# Antibody Fv variants against a CopY family transcriptional regulator

The target is a bacterial CopY family transcriptional regulator: MSKSAKFEGYGKLLGSLEQDIMELLWNKGEASGREVHANIASSRQVALTTVLTVLERLAKKGLVRKTKGESVFLFRPGYTRDEFARAVSQDVFKGIMDISSSGICASFVDALADADPDELERLSALIDSKKRELQEKEGK

The starting Fv, with heavy and light chains each numbered sequentially: VH: QVQLQESGPGLVKPSQTLSLTCSFSGFSLTDDGVAVGWIRQPSGKGLEWLAHINQYIHPRYNPSLKSRLTISKDTSKNQVSLKITSVTAADTAVYFCARVTRSPYWLPSWGQGTLVTVSS VL: DIQMTQSTSSLSASVGDRVTITCRASQSIGYMLNWYQQKPGKAVKLLIYWVDDLESGVPSRFSGSGSGTDYTLTISSLQQEDFATYFCQQDDSNHLTFGQGTKLEIK

Predicted complex (target, then binder):
């Protein structure tokens, strides 16, 4: 790489504790801060107040939705795992495209062909679908 | 102190693109938990949410209109814009912009609205 | 999408009356229900969020209740400035939807 990549957005937002919390919420759907802490504390040393602080920070970023429960606040994912993965992927591609837009597509296609040739057919279908969609937005 | 003001063309011909701009003050899109959204109201009818956008690159769109909508932002100018392509008479409405809380999604502050008429 | 229904489009009442406006969701939405007030020539105003929490500056005569699919907005003693159209709105999904409104008119 001729210069360091500049990545913005969700690709830089999740530390390991944040990732563990998001995975828990994607699997459970909805949980209180105490439930999140109880599950996380089984595998790492972390205080409840730390978990609550991280949950509030994720909520302010929109990655988690804070909702009202009967007697406590509840938390759920603000984005699905797929929506989040798409956003991260778009940020990574945008940063790499700023460095070398002509090279990224060729390199990705080569890597995909080597790793999973069947996905090449799926990618081709997705490209065709997207081209038709863009033509329809322009009034057909 | 929070203020939002819509501006738009007033009259748009069918099949053209409707462009709207929301200018706001008293808050910024860089504030945590903030989004700006668009809602419309046809004469004598209810409110229909169209889209909202925040400082992160994930706009949300009304799925029934998503193919015709594009929302964008200019954070440094405190502006959010909406485009609706291929308009018809059904797009005649008062268009509001509003501050949206990001989590949960309620709308504590609204503009006064701007009427857009789609007519030949 | 979650449909919000306000079965009464118009309601007549007098100053001093207790008024109840209802809203029904097409599926359970828990506490994710908000109420708005709209007057001609004025900005739409948030009254209540999370079913029963009053927005700052909203008079205490306004209250909300309900659970599951059935929700109410109550005005305990109607004032002259309360004649307006009232909308419910759900935010349980990421695609916001509103009721069609209930216009509260002077009798």
């Amino acid at each position: 790489m001729s210069k360091s990549a500049k990545f913005e957005g969700y690709g830089k937002l999740l530390g390991s504790l944040e990732q563990d919390i998001m995975e828990l919420l994607w699997n459970k759907g909805e949980a209180s801060g105490r439930e999140v802490h109880a599950n996380i504390a089984s595998s790492r040393q972390v205080a409840l107040t730390t978990v609550l602080t991280v949950l509030e920070r994720l909520a302010k970023k929109g990655l988690v939705r804070k909702t009202k429960g009967e007697s406590v606040f509840l938390f759920r994912p603000g984005y699905t795992r797929d929506e989040f993965a798409r956003a991260v992927s778009q940020d990574v591609f945008k940063g790499i495209m700023d460095i070398s837009s002509s090279g990224i597509c060729a390199s990705f296609v080569d890597a995909l062909a080597d790793a999973d040739p069947d996905e090449l057919e799926r990618l081709s279908a997705l490209i065709d679908s997207k081209k038709r969609e863009l033509q329809e937005k322009e009034g057909k | 102190q929070v203020q939002l003001q819509e501006s738009g063309p007033g009259l748009v011909k069918p099949s053209q693109t409707l462009s709207l701009t929301c200018s706001f003050s008293g808050f910024s899109l860089t504030d945590d938990g903030v989004a700006v959204g668009w809602i419309r109201q046809p004469s004598g009818k209810g409110l229909e949410w169209l889209a909202h956008i925040n400082q992160y690159i994930h706009p949300r769109y009304n799925p029934s209109l998503k193919s015709r909508l594009t929302i964008s932002k200019d954070t440094s100018k405190n502006q959010v814009s909406l485009k609706i392509t291929s308009v018809t008479a059904a797009d005649t409405a008062v268009y509001f912009c509003a501050r949206v809380t990001r989590s949960p999604y309620w709308l504590p502050s609204w503009g006064q609205g701007t009427l857009v008429t789609v007519s030949s | 999408d979650i449909q919000m229904t306000q079965s009464t489009s118009s309601l007549s009442a007098s100053v001093g009356d207790r008024v109840t406006i209802t809203c029904r969701a097409s599926q359970s939405i828990g506490y994710m229900l908000n109420w708005y007030q709209q007057k001609p020539g004025k900005a739409v105003k948030l009254l209540i969020y999370w079913v029963d929490d009053l927005e700052s500056g909203v008079p205490s005569r306004f209250s909300g209740s309900g659970s599951g699919t059935d929700y109410t907005l109550t005005i305990s003693s109607l004032q002259q400035e309360d004649f307006a159209t009232y909308f419910c709105q759900q935010d349980d999904s990421n695609h916001l939807t509103f009721g069609q409104g209930t216009k509260l008119e002077i009798k």

All structures here are computed, so every effect on binding is a prediction, not a measurement.

## Trial 1: heavy P104→T and light M32→H

Do heavy P104→T and light M32→H make a better predicted binder than the starting design? Yes, and this variant becomes the parent, the design to beat. In CDR-L1, H32 keeps methionine's packing against target T67 and adds a hydrogen bond to target R76. Heavy 104, in CDR-H3, only grazes the target either way. Histidine may suit this polar patch, but neither replacement is tested alone.

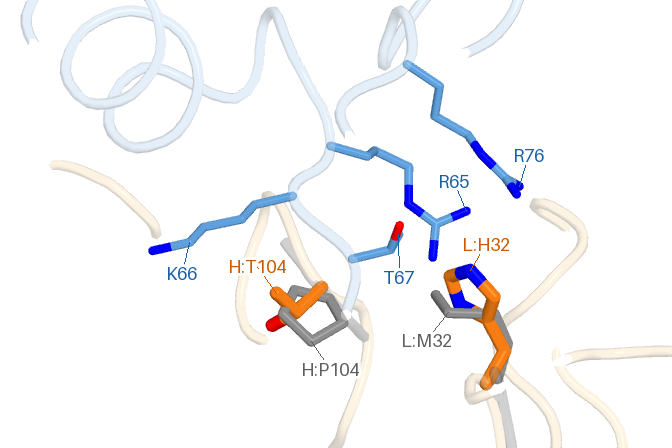
Light M32→H and heavy P104→T, with old side chains gray, new ones orange and target R65, K66, T67 and R76 blue. Here and below, any dashes link polar atoms that lie close in one sampled model; a bond that most other predictions lack is treated as absent in the text.

## Trial 2: heavy S103→F and light W50→Y

What is the predicted effect of heavy S103→F and light W50→Y on binding? Strongly negative, so the parent stays. Heavy S103 makes backbone hydrogen bonds with target R65 and K66, while W50, in CDR-L2, lies against target T67, K68 and F73. The variant cannot be placed reliably. Phenylalanine may crowd the target strand, or tyrosine may cover too little surface.

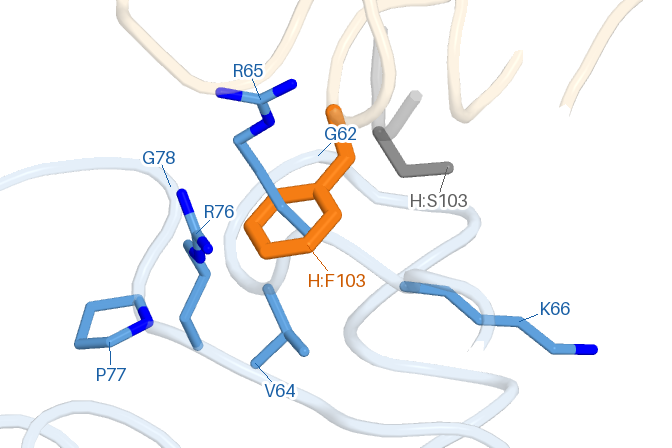
Heavy S103→F, laid onto the parent's pose near target V64, R65 and K66.

## Trial 3: heavy Y56→W and light D53→P

Is it true that heavy Y56→W with light D53→P would impair recognition? True: predicted recognition suffers badly, and both are dropped. In the parent, Y56 of CDR-H2 rests on target G9 and Y10, and light D53 forms a salt bridge with target K68. Proline removes that charge and could distort CDR-L2, though no dependable pose confirms this.

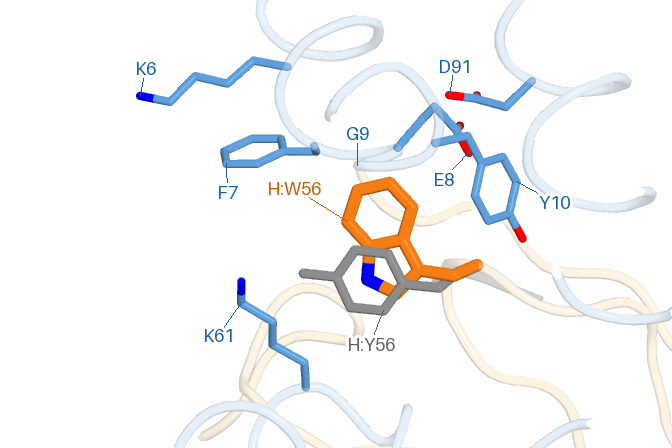
Heavy Y56→W, laid onto the parent's pose near target G9, Y10 and K61.

## Trial 4: heavy Q55→R and light Y31→R

Do heavy Q55→R and light Y31→R tighten or loosen the modelled complex? They loosen it greatly, and the parent stands. Heavy Q55 has no lasting target contact, whereas light Y31 packs against target K68 and G69. The new pose is uncertain, but trading an aromatic ring for a positive charge beside a lysine is plausibly costly.

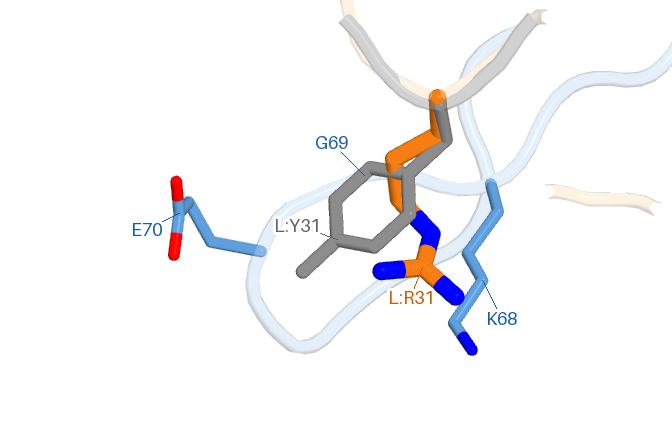
Light Y31→R, laid onto the parent's pose near target K68, G69 and E70.

## Trial 5: heavy D32→E

Does heavy D32→E raise, lower or preserve predicted binding? It preserves it, and the parent keeps D32. Either acid at this CDR-H1 position leans on target K60, and heavy Y56 gains a backbone hydrogen bond with target Y10. The extra side-chain length seems to matter little beside a flexible lysine.

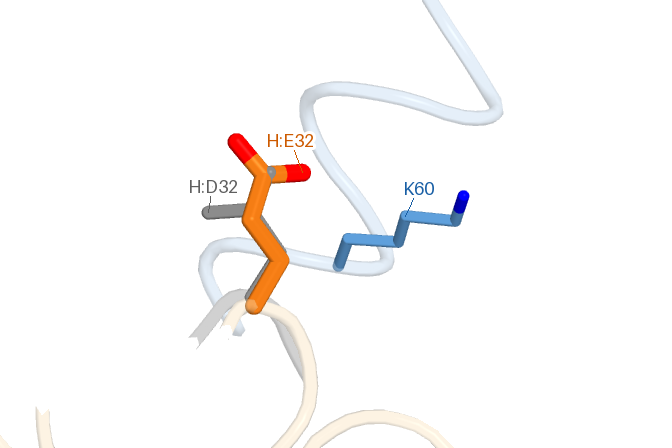
Heavy D32→E beside target K60.

## Trial 6: heavy Y56→W

Is heavy Y56→W alone harmful or helpful? Neither, the model suggests, so it is not kept. Tryptophan only brushes target G9, Y10 and K61, while contacts appear elsewhere with target Y79 and K137. This tolerance points to light D53→P, alone or in combination, as the trouble in trial 3.

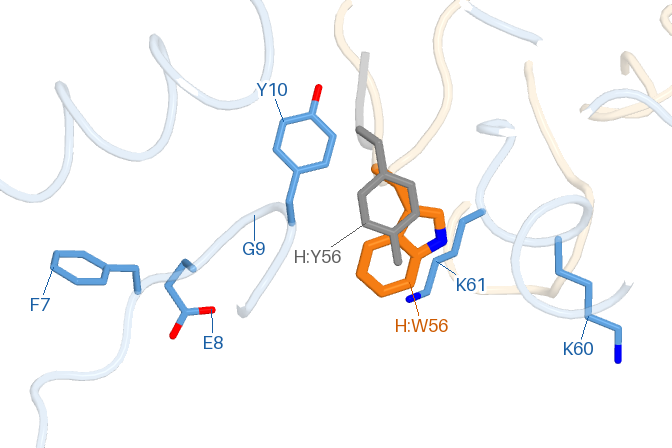
Heavy Y56→W near target G9, Y10 and K61.

## Trial 7: heavy Q55→A and R60→Y

Do heavy Q55→A and R60→Y give a better predicted binder? No, it is on par with the parent, which stays. Heavy 55 still lacks a steady contact. Like arginine, heavy Y60 hydrogen-bonds to the backbone of target G78 and packs against target Y79. A hydrogen bond replaces the salt bridge to target E83, suggesting that the charge is dispensable.

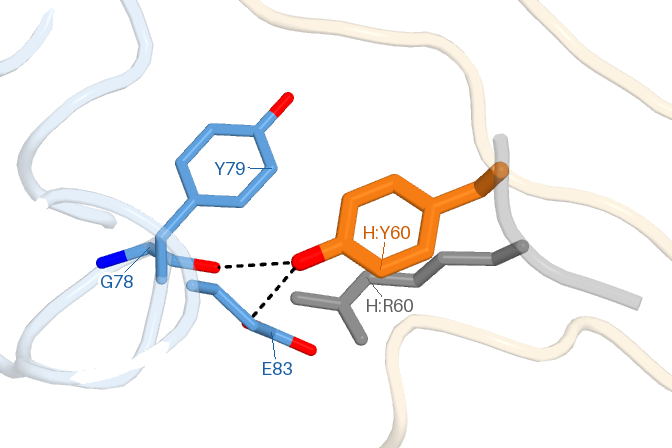
Heavy R60→Y with target G78, Y79 and E83.

## Trial 8: heavy Y56→D and light Y31→D

How do heavy Y56→D and light Y31→D affect predicted binding? Very negatively, and neither is kept. Both tyrosines lie against glycine-containing target loops, heavy Y56 at G9 and light Y31 at G69. The variant has no trustworthy pose, but short, charged aspartates probably cannot supply the broad packing surface of these rings.

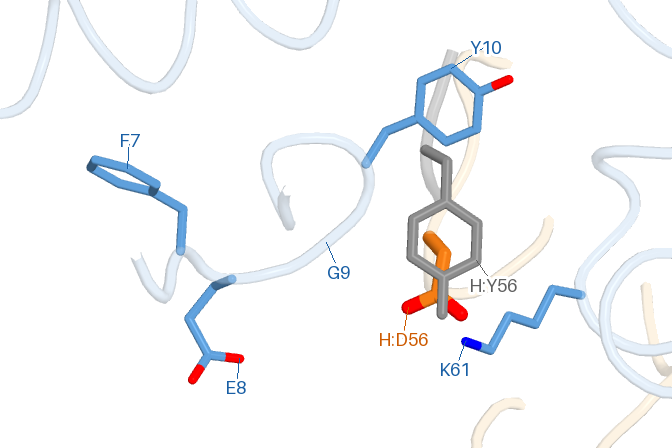
Heavy Y56→D near target E8, G9 and Y10.

## Trial 9: heavy H58→W and light D53→Y

Would heavy H58→W with light D53→Y impair recognition? Yes, predicted recognition declines, and the parent remains. H58, in CDR-H2, touches target Q90, and light D53 pairs with target K68. Added bulk or the lost charge could be responsible; with the variant's placement unclear, contacts cannot decide.

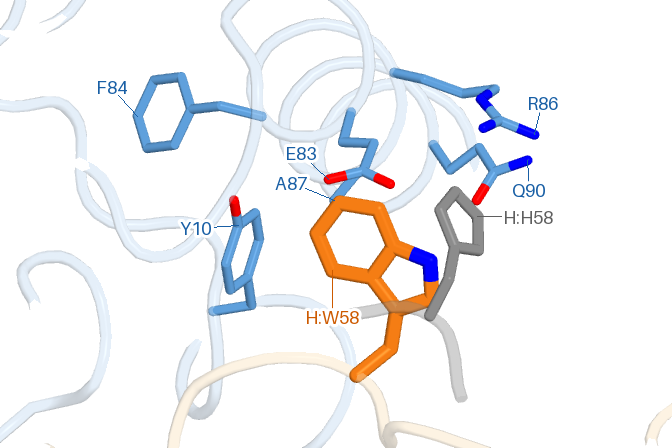
Heavy H58→W near target F84, A87 and Q90.

## Trial 10: heavy I57→M and light D92→Y

In the model, do heavy I57→M and light D92→Y tighten or loosen the complex? They loosen it, so the parent is unchanged. Heavy I57 sits against target Y79 and A87, while D92, in CDR-L3, forms a salt bridge with target R76. Tyrosine cannot make that bridge, but without a reliable pose the cause remains open.

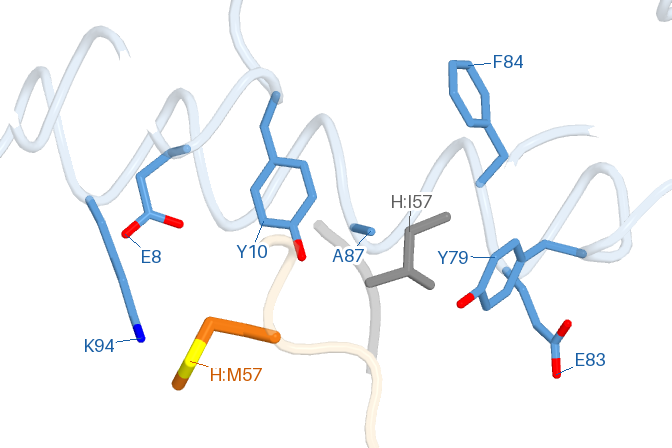
Heavy I57→M, laid onto the parent's pose near target Y79, F84 and A87.

## Trial 11: heavy Y105→R and light D92→R

Consider heavy Y105→R with light D92→R. Does predicted binding rise, fall or hold? It falls sharply, and both are discarded. In the parent, heavy Y105 rests on target R65 and light D92 pairs with target R76. No convincing pose emerges, possibly because the new arginines repel the target's own.

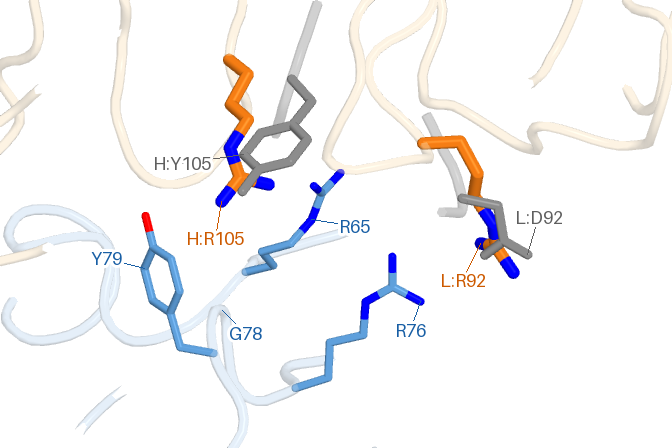
Light D92→R and heavy Y105→R near target R65 and R76.

## Trial 12: heavy I57→M and H58→P

Are heavy I57→M and H58→P harmful or helpful? Helpful, by prediction, and this is the new parent. Heavy M57 keeps isoleucine's contact with target Y79 and exchanges target A87 for L63 and F84. Heavy 58 leaves target Q90 to pack against Y79 and A87, with a backbone hydrogen bond to Y79. Although heavy N54 loses its bond to that tyrosine, the two nonpolar residues together seem to fit this hydrophobic patch better.

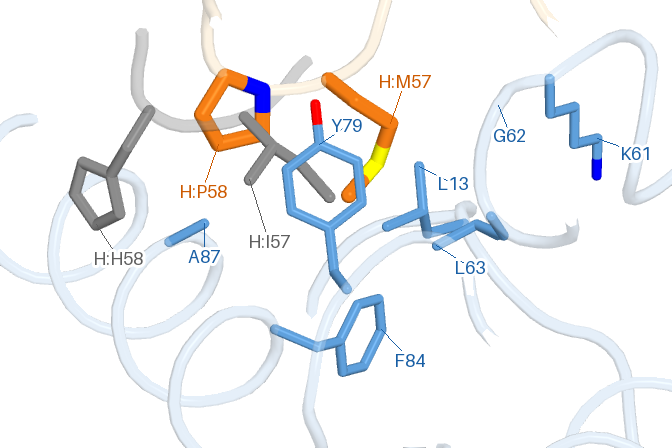
Heavy I57→M and H58→P with target L63, Y79, F84 and A87.

## Trial 13: heavy Y105→W

Does heavy Y105→W make a better predicted binder than the parent? No, they are about level, and Y105 stays. Either ring at this CDR-H3 position lies against target R65, as aromatics often do with arginine. Light N94 loses its hydrogen bond to that arginine, with no evident net cost.

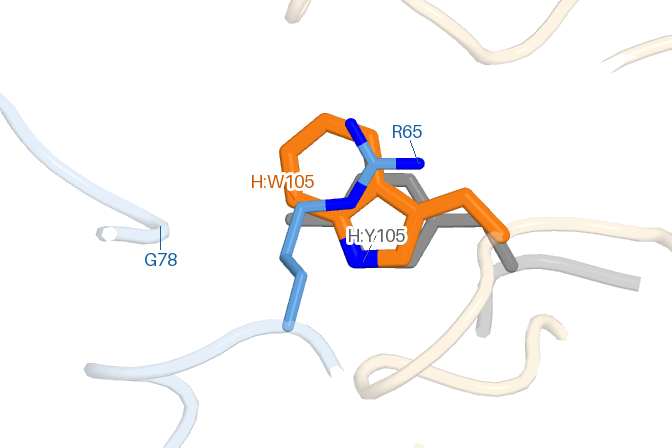
Heavy Y105→W with target R65 and G78.

## Trial 14: heavy G33→D

What is the predicted effect of heavy G33→D on binding? Positive. It is carried forward. Glycine scarcely reaches target K60, whereas aspartate packs against it and forms a backbone-to-backbone hydrogen bond. Light H32 also gains a hydrogen bond to target T67. Another acid in CDR-H1 may complement the lysine, although D33 shows no salt bridge.

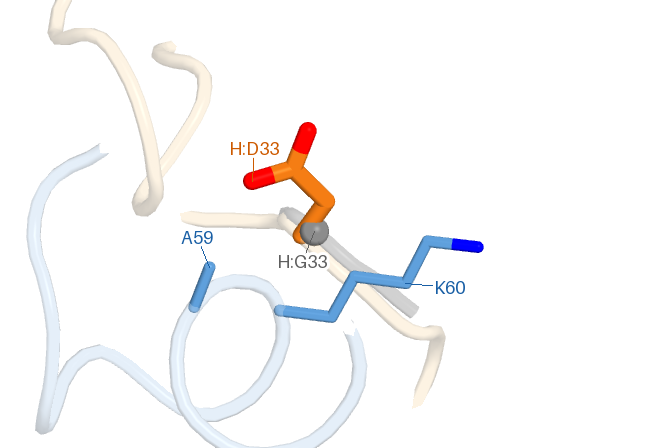
Heavy G33→D beside target A59 and K60.

## Trial 15: light H32→S and D91→W

Is it true that light H32→S with D91→W would impair recognition? True, severely so in the model, and the parent stays. Serine gives up histidine's hydrogen bond and most of its contact with target T67. Tryptophan, in CDR-L3, reaches that threonine but forfeits aspartate's salt bridge to target R65. Either loss could explain the drop.

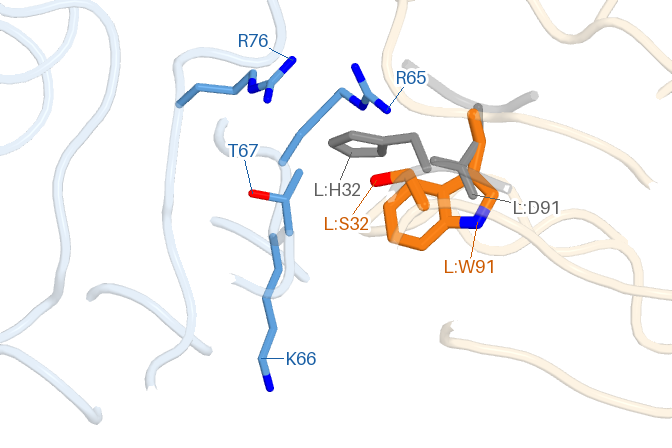
Light D91→W and H32→S with target R65, T67 and R76.

## Trial 16: heavy R102→A

Does heavy R102→A tighten or loosen the modelled complex? It tightens it, giving a new parent. In CDR-H3, arginine hydrogen-bonds to the backbone of target K60 and K61; alanine only skims the surface. However, heavy N54 and Y56 now engage target K61, and heavy S103 gains a backbone hydrogen bond to target R65. Removing a bulky positive residue near lysines may let its neighbours settle closer.

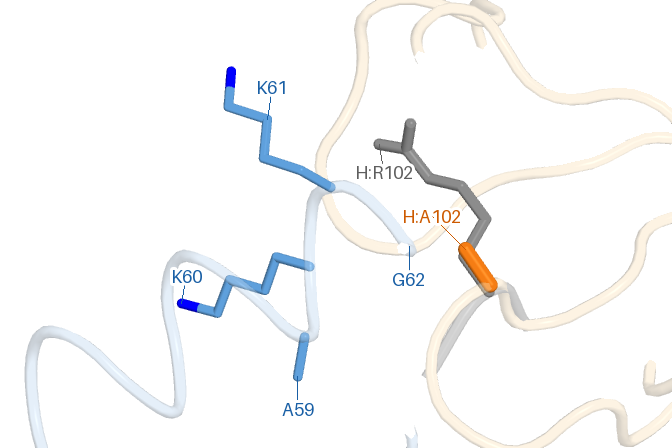
Heavy R102→A near target K60, K61 and G62.

## Trial 17: heavy D33→N and light D92→Y

Do heavy D33→N and light D92→Y raise, lower or preserve predicted binding? They preserve it, and the parent is retained. Heavy N33 holds target K60 as aspartate does, suggesting that charge is not essential there. Light Y92 loses the salt bridge to target R76 but keeps the backbone hydrogen bond, so that bridge alone may not explain trial 10.

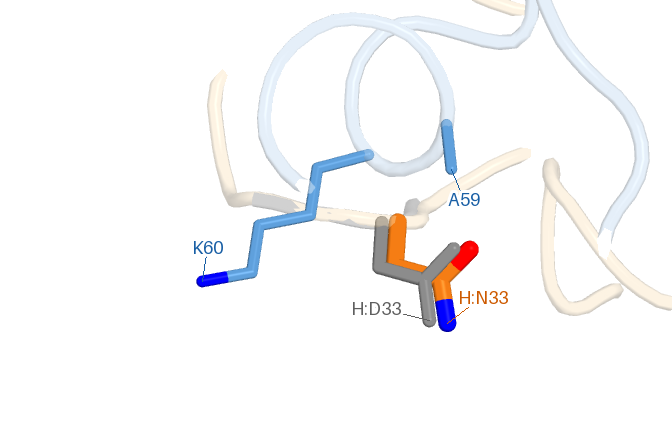
Heavy D33→N beside target A59 and K60.

## What this target wants from a binder

The best design comes from trial 16 and is predicted to bind far better than the start. It carries heavy G33→D, I57→M, H58→P, R102→A and P104→T, plus light M32→H.

Its sequence: VH: QVQLQESGPGLVKPSQTLSLTCSFSGFSLTDDDVAVGWIRQPSGKGLEWLAHINQYMPPRYNPSLKSRLTISKDTSKNQVSLKITSVTAADTAVYFCARVTASTYWLPSWGQGTLVTVSS VL: DIQMTQSTSSLSASVGDRVTITCRASQSIGYHLNWYQQKPGKAVKLLIYWVDDLESGVPSRFSGSGSGTDYTLTISSLQQEDFATYFCQQDDSNHLTFGQGTKLEIK

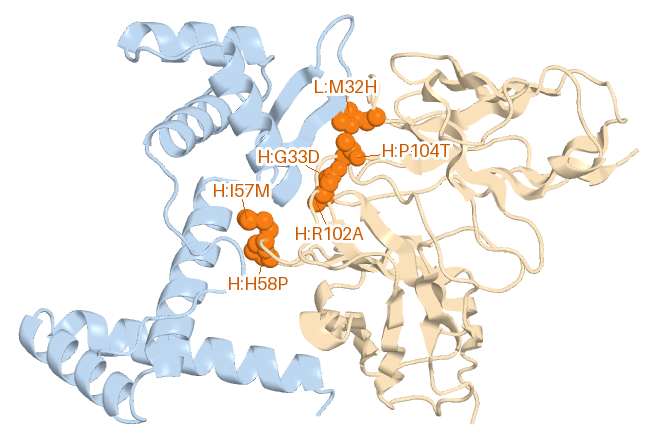
The whole final complex, with the target pale blue, the binder pale orange and side chains that differ from the start as orange spheres.

The predictions favor acids facing the target's basic residues: heavy 32 at K60, light 91 at R65, and light 52 and 53 at K68. Charge seems less important at light 92, heavy 60 and heavy 33, where neutral residues keep the backbone bonds.

Along target R65 to K68, they favor serine at heavy 103, histidine at light 32, and aromatic rings at heavy 105 and light 31 and 50, though most of this evidence comes from paired replacements. They also favor nonpolar methionine and proline together at heavy 57 and 58 around target Y79, an aromatic at heavy 56, and small alanine over arginine at heavy 102.

They weigh against pairs of replacements that bring arginine near the target's positive charges, turn packing tyrosines into aspartates, enlarge heavy 103, or remove the acid at light 53 or 91.